Fitting a nanobody to bacterial 2-isopropylmalate synthase

The surface this nanobody covers on bacterial 2-isopropylmalate synthase has two parts. One is helical and mixes charged side chains with hydrophobic ones. The other is made of strands and loops, offering a tyrosine and backbone groups available for hydrogen bonding. Nothing here is measured in a lab: structures and outcomes alike are computed.

Target sequence: MTHRFTTTVELNGKTATGLRVPAEVIEAIGVGKKPPVRVTIGGHTYRSTVAVYSGDYMLPLSAINREAARVSAGDVVEVELEHDTAPRTVDVPDVLANALDARPGARAAFDALSYSKQLQRVLSVESAKQDETRQRRIQAIVDELSA

Starting nanobody: QVQLVESGGGLVQAGGSLRLSCAVSGRTLDVLAYGWFRQAPGKEREFVAGIDLIHDFTYVADSAKGRFTISRDNAKNSVYLQMDSLKPEDTALYYCAARTEEPTGDYPEPKDYNYWGQGTQVTVSS

Predicted structure:
């Protein structure tokens, strides 16, 4: 079931953007207040989860997804939501996966982390701008999970 | 196991500014969100501002909107609260907090944060 609404791309803090979701849309989806969803804007679809902040329902809209959707903060956009029932998995970059596999027990410890904790570690590695920083972060993750 | 140490509190005149810092150590990659809370004498601890690392989202309580800004420096493992246009009503003990699990309710509350600093006092004189 596809749910449609219009909202403004809100700047949240200095760099974060989000989409305010009407309460009636959340009720219509009918799977709680934090549904996992597929979000479509400007022909671009991405996966996300509705967040609740001070009674407001929000969807994050990352810079990558903003660029792909060709939208900017302040734009009025039409949003399509669908309940996303597919299992959530983290795409582990090869450099981190290889390092985890090379240390006994590390990959199993990584797999035992919750989705959010796996994602946080992947984001830490992927956000590194320099190879030296990335390798340092990879090594720190592996050491942490091998201890 | 996450440790939080606040600093930057003090005495300031109304209309002034302060920047609070929260140094974070330990298993910092277990943290899903940080928050700043405050507690005035005789009042409940209340949410001031938060940053959700997984959703890349920040928000500020209505009482502080337009005046306070939360930010993070990943390289320094630090969270900041920039407080501008301070009012006497902002006088409180300010706490940095971290959450390492998803909230159990619909709305993040103090009970959803499982690591807390000792607090730093902010006093705003008229």
């Amino acid at each position: 079931m596809t749910h449609r609404f219009t909202t403004t791309v809100e700047l949240n803090g200095k760099t974060a953007t989000g989409l305010r979701v009407p309460a009636e849309v959340i009720e219509a989806i009918g799977v709680g207040k934090k549904p996992p969803v597929r979000v479509t804007i400007g022909g671009h679809t991405y996966r996300s989860t509705v967040a609740v902040y001070s009674g407001d329902y929000m969807l994050p809209l990352s810079a990558i997804n903003r660029e792909a959707a060709r939208v900017s903060a302040g734009d009025v956009v039409e949003v399509e939501l669908e309940h996303d029932t597919a299992p959530r998995t983290v795409d582990v970059p090869d450099v981190l996966a290889n390092a985890l596999d090379a240390r006994p027990g590390a990959r199993a410890a990584f797999d035992a982390l919750s989705y959010s904790k796996q994602l946080q570690r992947v984001l830490s590695v992927e956000s590194a701008k320099q190879d030296e920083t990335r390798q340092r972060r990879i090594q720190a993750i592996v050491d942490e999970l091998s201890a | 196991q996450v440790q939080l140490v606040e600093s930057g509190g003090g005495l300031v005149q109304a209309g002034g500014s302060l920047r609070l810092s929260c140094a974070v150590s330990g298993r910092t990659l277990d943290v899903l969100a940080y928050g700043w809370f405050r507690q005035a004498p005789g009042k409940e601890r209340e949410f001031v501002a938060g940053i959700d690392l997984i959703h890349d989202f920040t928000y500020v309580a209505d009482s502080a909107k337009g005046r306070f800004t939360i930010s993070r420096d990943n390289a320094k493992n630090s969270v900041y609260l920039q407080m501008d246009s301070l009012k006497p009503e902002d006088t409180a003990l300010y706490y940095c907090a971290a959450r390492t699990e998803e909230p159990t309710g619909d709305y993040p509350e103090p009970k959803d944060y499982n690591y807390w600093g000792q607090g730093t006092q902010v006093t705003v004189s008229s």

Residues are numbered sequentially along each chain, not by an antibody scheme. Of the nanobody's three binding loops, CDR1 lies against the helices, while CDR2 and CDR3 reach both parts. Every change is to the binder, and each candidate is built on and compared with the working design, the best one so far.

The first candidate is His55Gln/Tyr107Asn. His55 in CDR2 rests on target Pro60, and Tyr107 in CDR3 on target Tyr53 and Ser54. Where does it land relative to the starting design?

Prediction: above it, making this the working design. Gln55 keeps the Pro60 contact and hydrogen-bonds to the target backbone at Thr49, while Asn107 stays against Ser54 and bonds to the backbone at Gly55. Amides may suit these spots better than rings, though neither change can be credited alone.

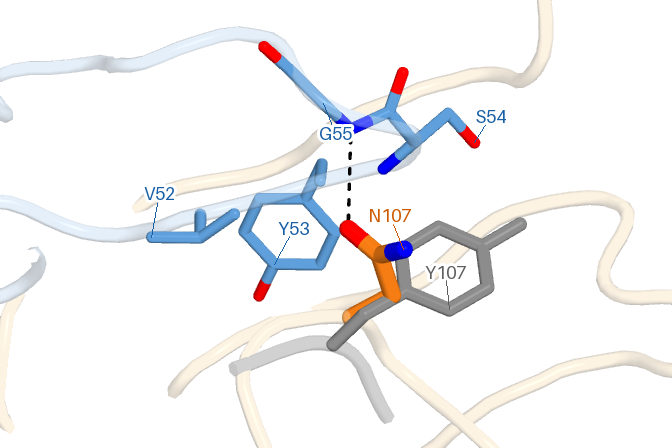
Tyr107Asn beside target Tyr53, Ser54 and Gly55, with the old side chain gray, the new one orange and target residues blue. Each close-up shows one of several predicted models, with close polar atoms joined by dashes; some don't hold up in repeat predictions, and the text doesn't count them.

Arg27 in CDR1 lies against target Glu144, close to the like charge of target Arg121. What is the binding outcome of Arg27Lys?

Prediction: no meaningful shift, so arginine stays. Lysine finds no steady partner, and binder Leu29 loses some packing. Relief from charge repulsion may offset those losses.

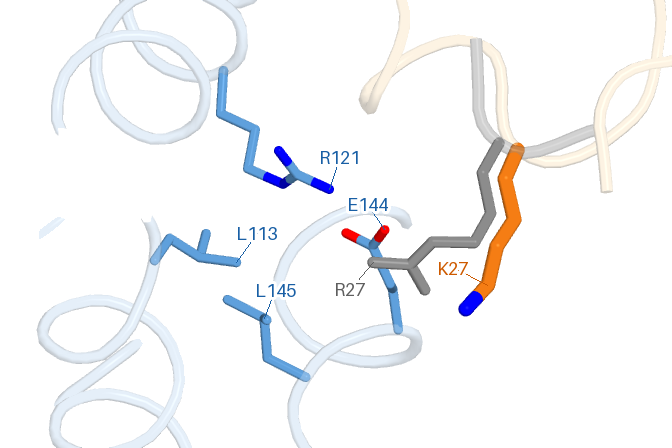
Arg27Lys with target Arg121 and Glu144.

Gly105 in CDR3 hydrogen-bonds through its backbone to target Lys34. Does Gly105Val help, hurt or make no difference?

Prediction: no real difference, and glycine is kept. Valine only grazes Lys34, while binder Gln55 gains a hydrogen bond to target Ser48, perhaps an even trade.

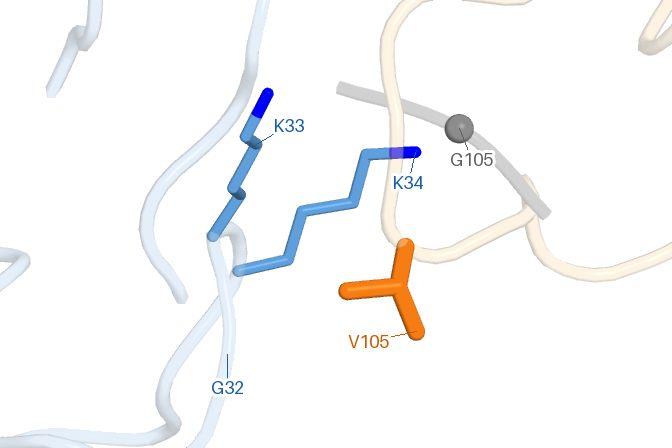
Gly105Val near target Lys33 and Lys34, with the old binder laid onto the new pose.

Ile54 in CDR2 sits against target Ser116 and Gln120, and the backbone of Thr100 in CDR3 bonds to target Lys117. Does Ile54His/Thr100Tyr weaken the interaction?

Prediction: yes, it weakens, and both changes are dropped. His54 meets target Leu119, and Tyr100 hardly reaches Lys117. The binder also loses Gln55's bond to Thr49 and Glu101's salt bridge to Lys117, suggesting that one or both rings unsettle the wider fit.

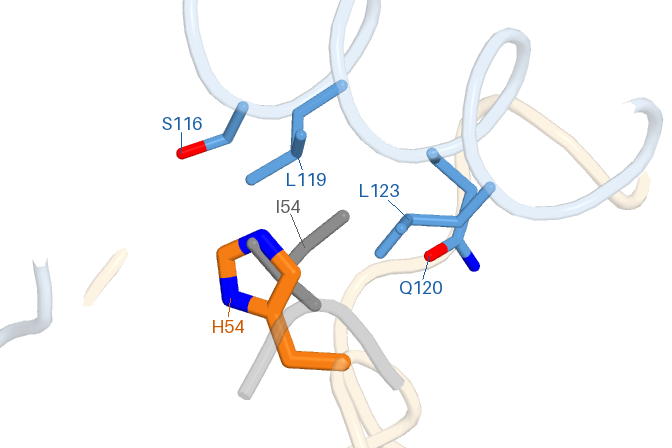
Ile54His among target Ser116, Leu119, Gln120 and Leu123.

Glu101Arg reverses the charge of the CDR3 residue paired with target Lys117. How does it alter recognition of the target?

Prediction: recognition is essentially unchanged, and glutamate stays. Arg101 has no lasting contact. The lost salt bridge may be worth little, as is common where water competes for the charges.

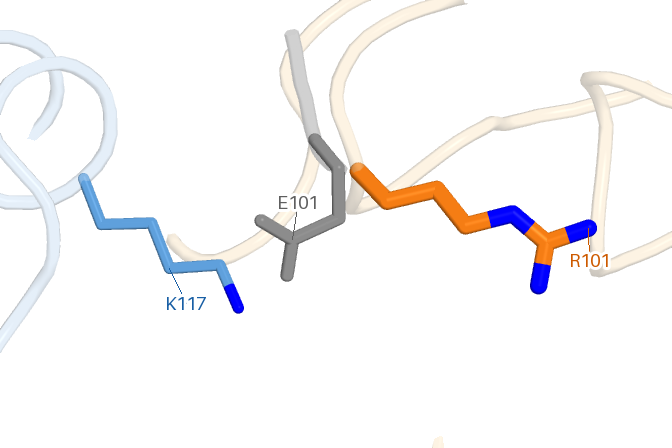
Glu101Arg beside target Lys117.

Binder Gln55 and Asn107 bond to the target backbone at Thr49 and Gly55. Where does Gln55Phe/Asn107Tyr land relative to the working design?

Prediction: below it, so the amides remain. Phe55 rests on target Pro60, Tyr107 only brushes target Val52 and Ser54, and both backbone bonds disappear. Aromatic bulk seems a poor substitute for this pair's hydrogen bonding.

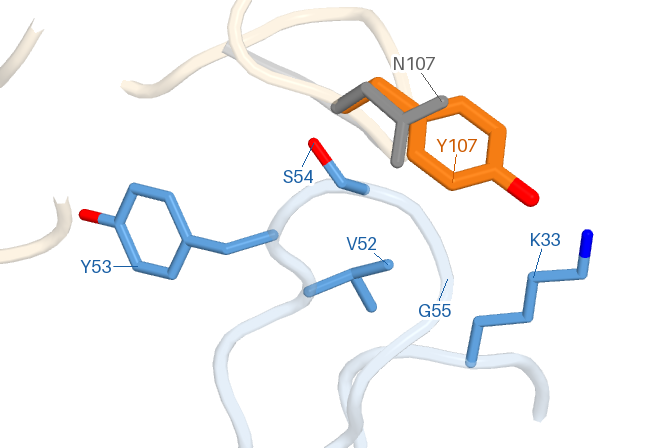
Asn107Tyr with target Val52, Tyr53, Ser54 and Gly55.

Next is Leu29Phe/Val31Ile/Thr58Ala. In CDR1, Leu29 touches target Gln120, Arg121 and Ile141, and Val31's backbone bonds to Gln120. In CDR2, Thr58 touches target Ala16 and bonds to the backbone of target Asn12. What is the binding outcome?

Prediction: an improvement, and all three changes carry forward. Phe29 spreads across target Arg121, Ser124, Ala140, Ile141 and Glu144. Ile31 keeps the backbone bond, while Ala58 makes only faint contact. A ring bridging the helices is a plausible explanation, but its effect is not isolated.

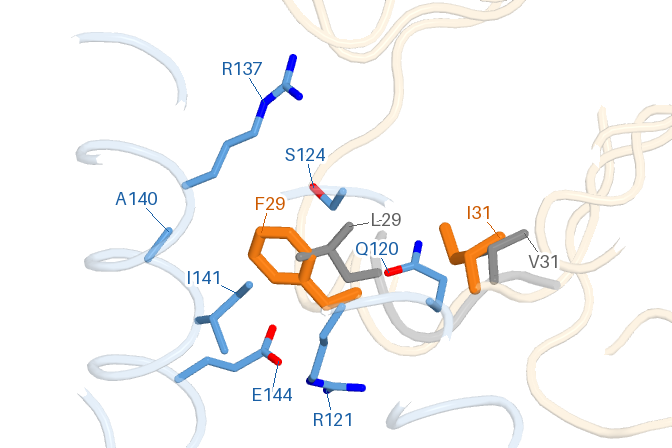
Leu29Phe/Val31Ile against target Gln120, Arg121, Ser124, Ala140, Ile141 and Glu144.

Phe29Leu/Gln55His/Asn107Tyr restores three starting residues, replacing the ring on the helices and both amides bonded to the target backbone. Does it help, hurt or make no difference?

Prediction: it hurts, and the working design stands. Leu29 covers less of the helices, while His55 and Tyr107 lean on target Pro60 and Tyr53 without the backbone bonds. Either kind of loss could contribute.

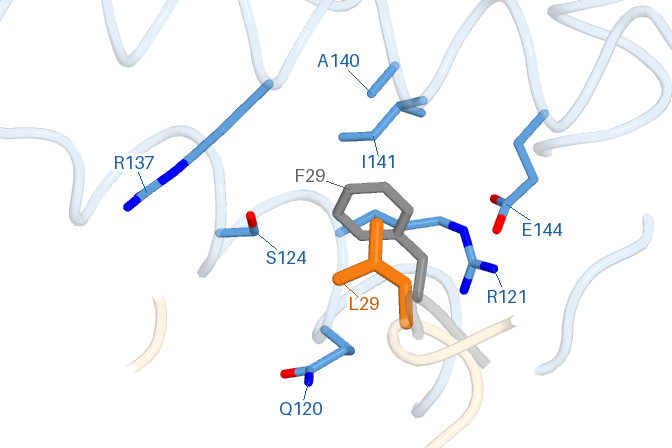
Phe29Leu with target Arg121, Ser124, Ile141 and Glu144.

Thr104 in CDR3 has no steady contact with the target. Does Thr104Lys weaken the interaction?

Prediction: no, the interaction is essentially unaffected, and the change is not adopted. Lysine finds no partner either, which may be why, although binder Arg27 gains a bond to the backbone of target Glu144.

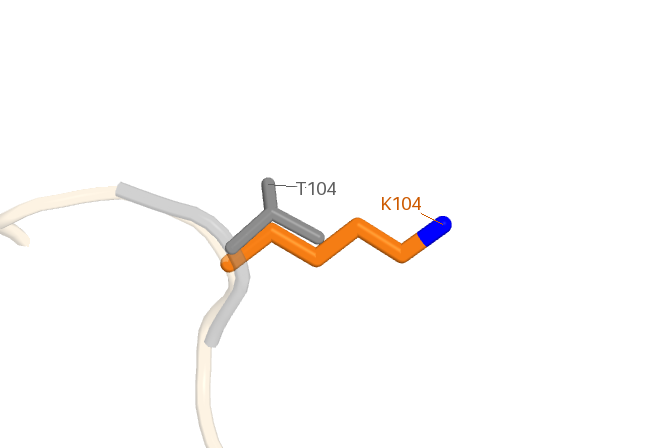
Thr104Lys, with no target residue close enough to draw.

Binder Phe29 spans the helices, Ile31 bonds to target Gln120, and Asn107 bonds to the target backbone at Ser54 and Gly55. How does Phe29Tyr/Ile31Val/Asn107Tyr alter recognition?

Prediction: recognition worsens, and the candidate is set aside. Tyr29 loses the contact with target Ser124 and the backbone bond to Arg121, Val31 only skims Gln120, and Tyr107 lies against target Tyr53 and Ser54 without bonding. Lost hydrogen bonds are a likely cause, though no single change can be blamed.

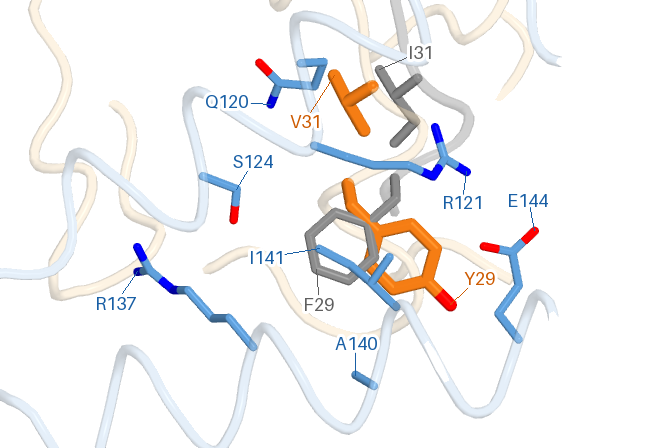
Phe29Tyr/Ile31Val near target Gln120, Arg121, Ser124 and Ile141.

Pro108 in CDR3 rests against target Tyr53. Where does Pro108Thr land relative to the working design?

Prediction: above it, and threonine is adopted. Thr108 still touches Tyr53, now joined by binder Asp106, although framework Phe47 loses that contact. The backbone of binder Pro103 gains a bond to target Lys34. Removing proline's constraint may let the loop settle more comfortably.

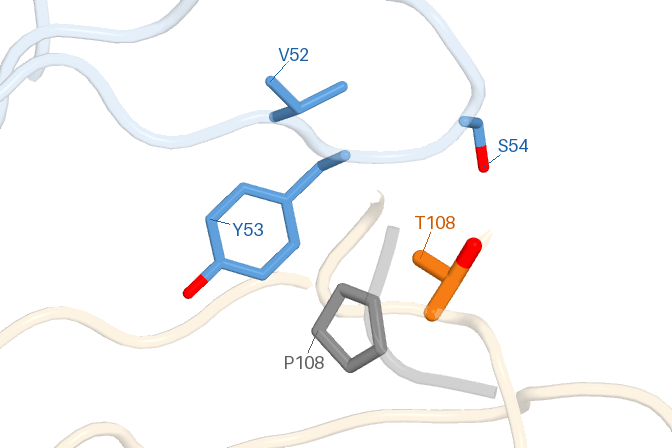
Pro108Thr beside target Val52, Tyr53 and Ser54.

Binder Glu101 still forms its salt bridge with target Lys117. What is the binding outcome of Glu101Ser?

Prediction: no meaningful shift, so glutamate remains. Serine makes no consistent contact. With both charge reversal and charge removal tolerated, this bridge looks dispensable.

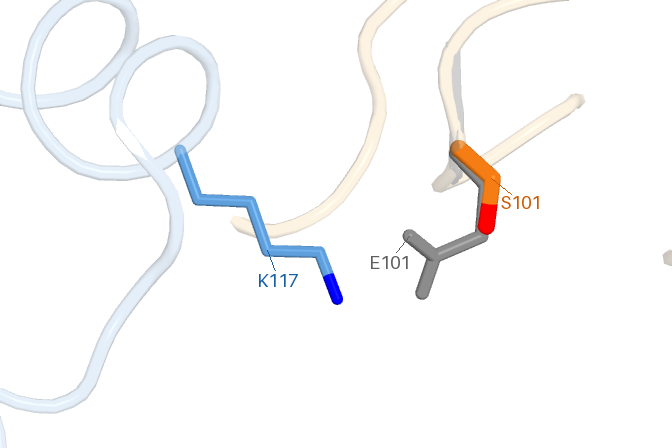
Glu101Ser beside target Lys117.

Now consider Thr28Ser/Asp52Val/Asp106Val. Thr28 in CDR1 bonds through its backbone to target Gln120, and Asp52 in CDR2 grazes target Tyr53. Asp106 in CDR3 lies on target Val52 and Tyr53 and bonds to the backbone of Ser54 and Gly55. Does the combination help, hurt or make no difference?

Prediction: it hurts badly and is discarded. Ser28 barely reaches target Glu144, and the binder's Val52 has no steady partner. Val106 touches and backbone-bonds to Tyr53 but loses aspartate's bonds. Binder Ile31 and Gln55 lose hydrogen bonds too, suggesting a disturbance across both parts of the site.

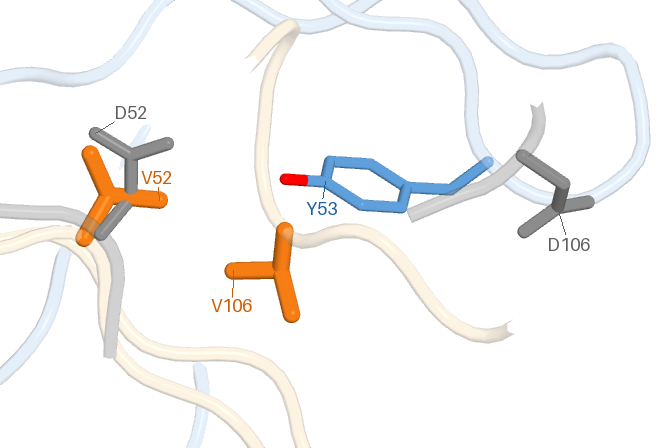
Asp52Val/Asp106Val around target Tyr53, with the old binder laid onto the new pose.

In the current working design, Thr104 lightly brushes target Lys34. Does Thr104Lys weaken the interaction here?

Prediction: no, the interaction tightens, and lysine carries forward. Lys104 also only brushes Lys34, while binder Phe47 returns to target Tyr53. The local contacts do not explain the gain. The same change is neutral with Pro108, so its effect may depend on loop shape.

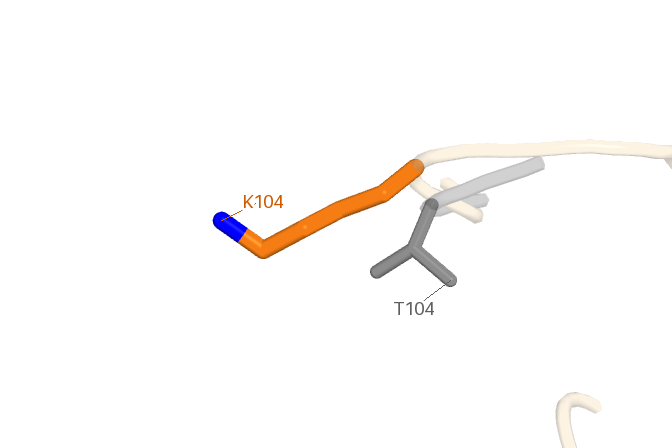
Thr104Lys, with no target residue near enough to be shown.

Binder Thr28 bonds to target Gln120, Ile54 fits against target Ser116, Leu119 and Gln120, and Thr108 touches target Tyr53. How does Thr28Arg/Ile54Pro/Thr108Tyr alter recognition?

Prediction: recognition worsens sharply, and none of the changes is kept. Arg28's backbone bonds to target Glu144 instead, Pro54 meets target Gln120 and Leu123, and Tyr108 touches target Tyr53 and Ser54. Binder Ile31 and Gln55 lose their hydrogen bonds. Proline may distort CDR2, or the larger residues may displace the other loops.

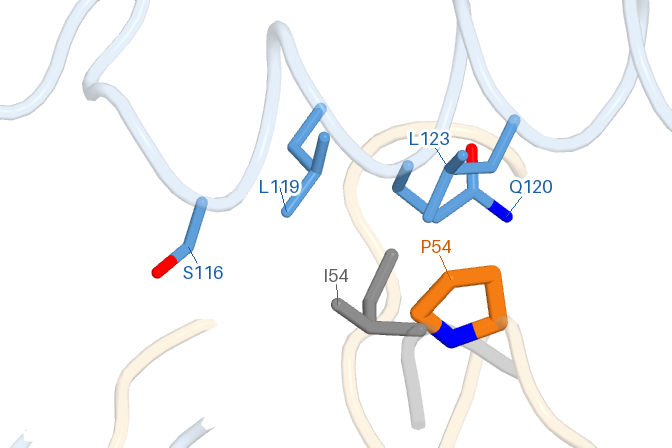
Ile54Pro among target Ser116, Leu119, Gln120 and Leu123.

Binder Asp106 lies on target Val52 and Tyr53 and bonds to the backbone of Ser54 and Gly55. Where does Asp106Val alone land relative to the working design?

Prediction: far below it, so aspartate stays. Valine preserves the packing, but its side chain cannot accept hydrogen bonds, which probably explains much of the drop. Binder Thr28 also loses its bond to target Gln120, and a new bond from Thr108 to the target's Ser54 backbone does not compensate.

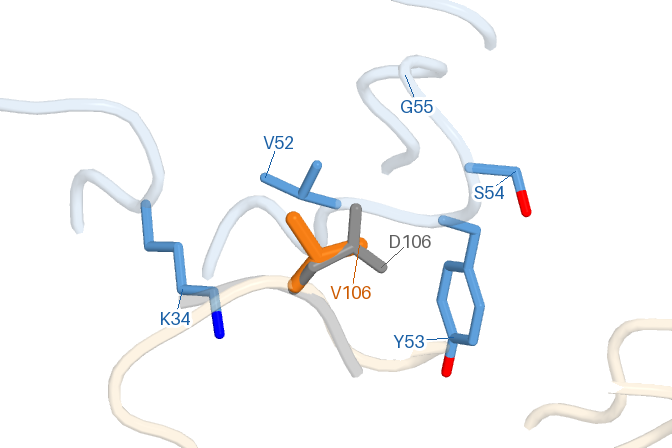
Asp106Val with target Val52, Tyr53, Ser54 and Gly55.

The best design overall carries Leu29Phe/Val31Ile/His55Gln/Thr58Ala/Thr104Lys/Tyr107Asn/Pro108Thr. It is predicted to be far better than the start, and its interface is modelled with confidence.

Final sequence: QVQLVESGGGLVQAGGSLRLSCAVSGRTFDILAYGWFRQAPGKEREFVAGIDLIQDFAYVADSAKGRFTISRDNAKNSVYLQMDSLKPEDTALYYCAARTEEPKGDNTEPKDYNYWGQGTQVTVSS

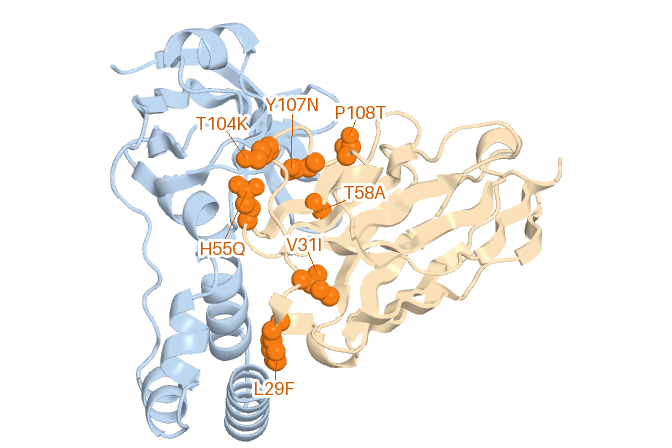
The final complex, with the target pale blue, the binder pale orange and side chains that differ from the start as orange spheres.

On the target's helices, the predictions favor hydrophobic packing backed by hydrogen bonds. Binder Phe29 reaches from target Arg121 to Ile141, binder Ile54 sits by target Leu119, and the CDR1 backbone bonds to target Gln120 and Arg121. On the strands and loops, they favor polar side chains that bond to the target's backbone: Asp106 most clearly, and Gln55 and Asn107 as a pair. Threonine is preferred over proline at binder position 108, and with it lysine at 104, while Phe47, Phe57 and Tyr59 help surround target Tyr53.

The predictions tolerate losing the charge at binder position 101, along with lysine at 27 and valine at 105. They strongly disfavor valine at 106, and count against combinations that put rings back at 55 and 107, or histidine or proline at 54. Above all, they favor keeping the hydrogen bonds to the target's backbone, even when a replacement packs just as well.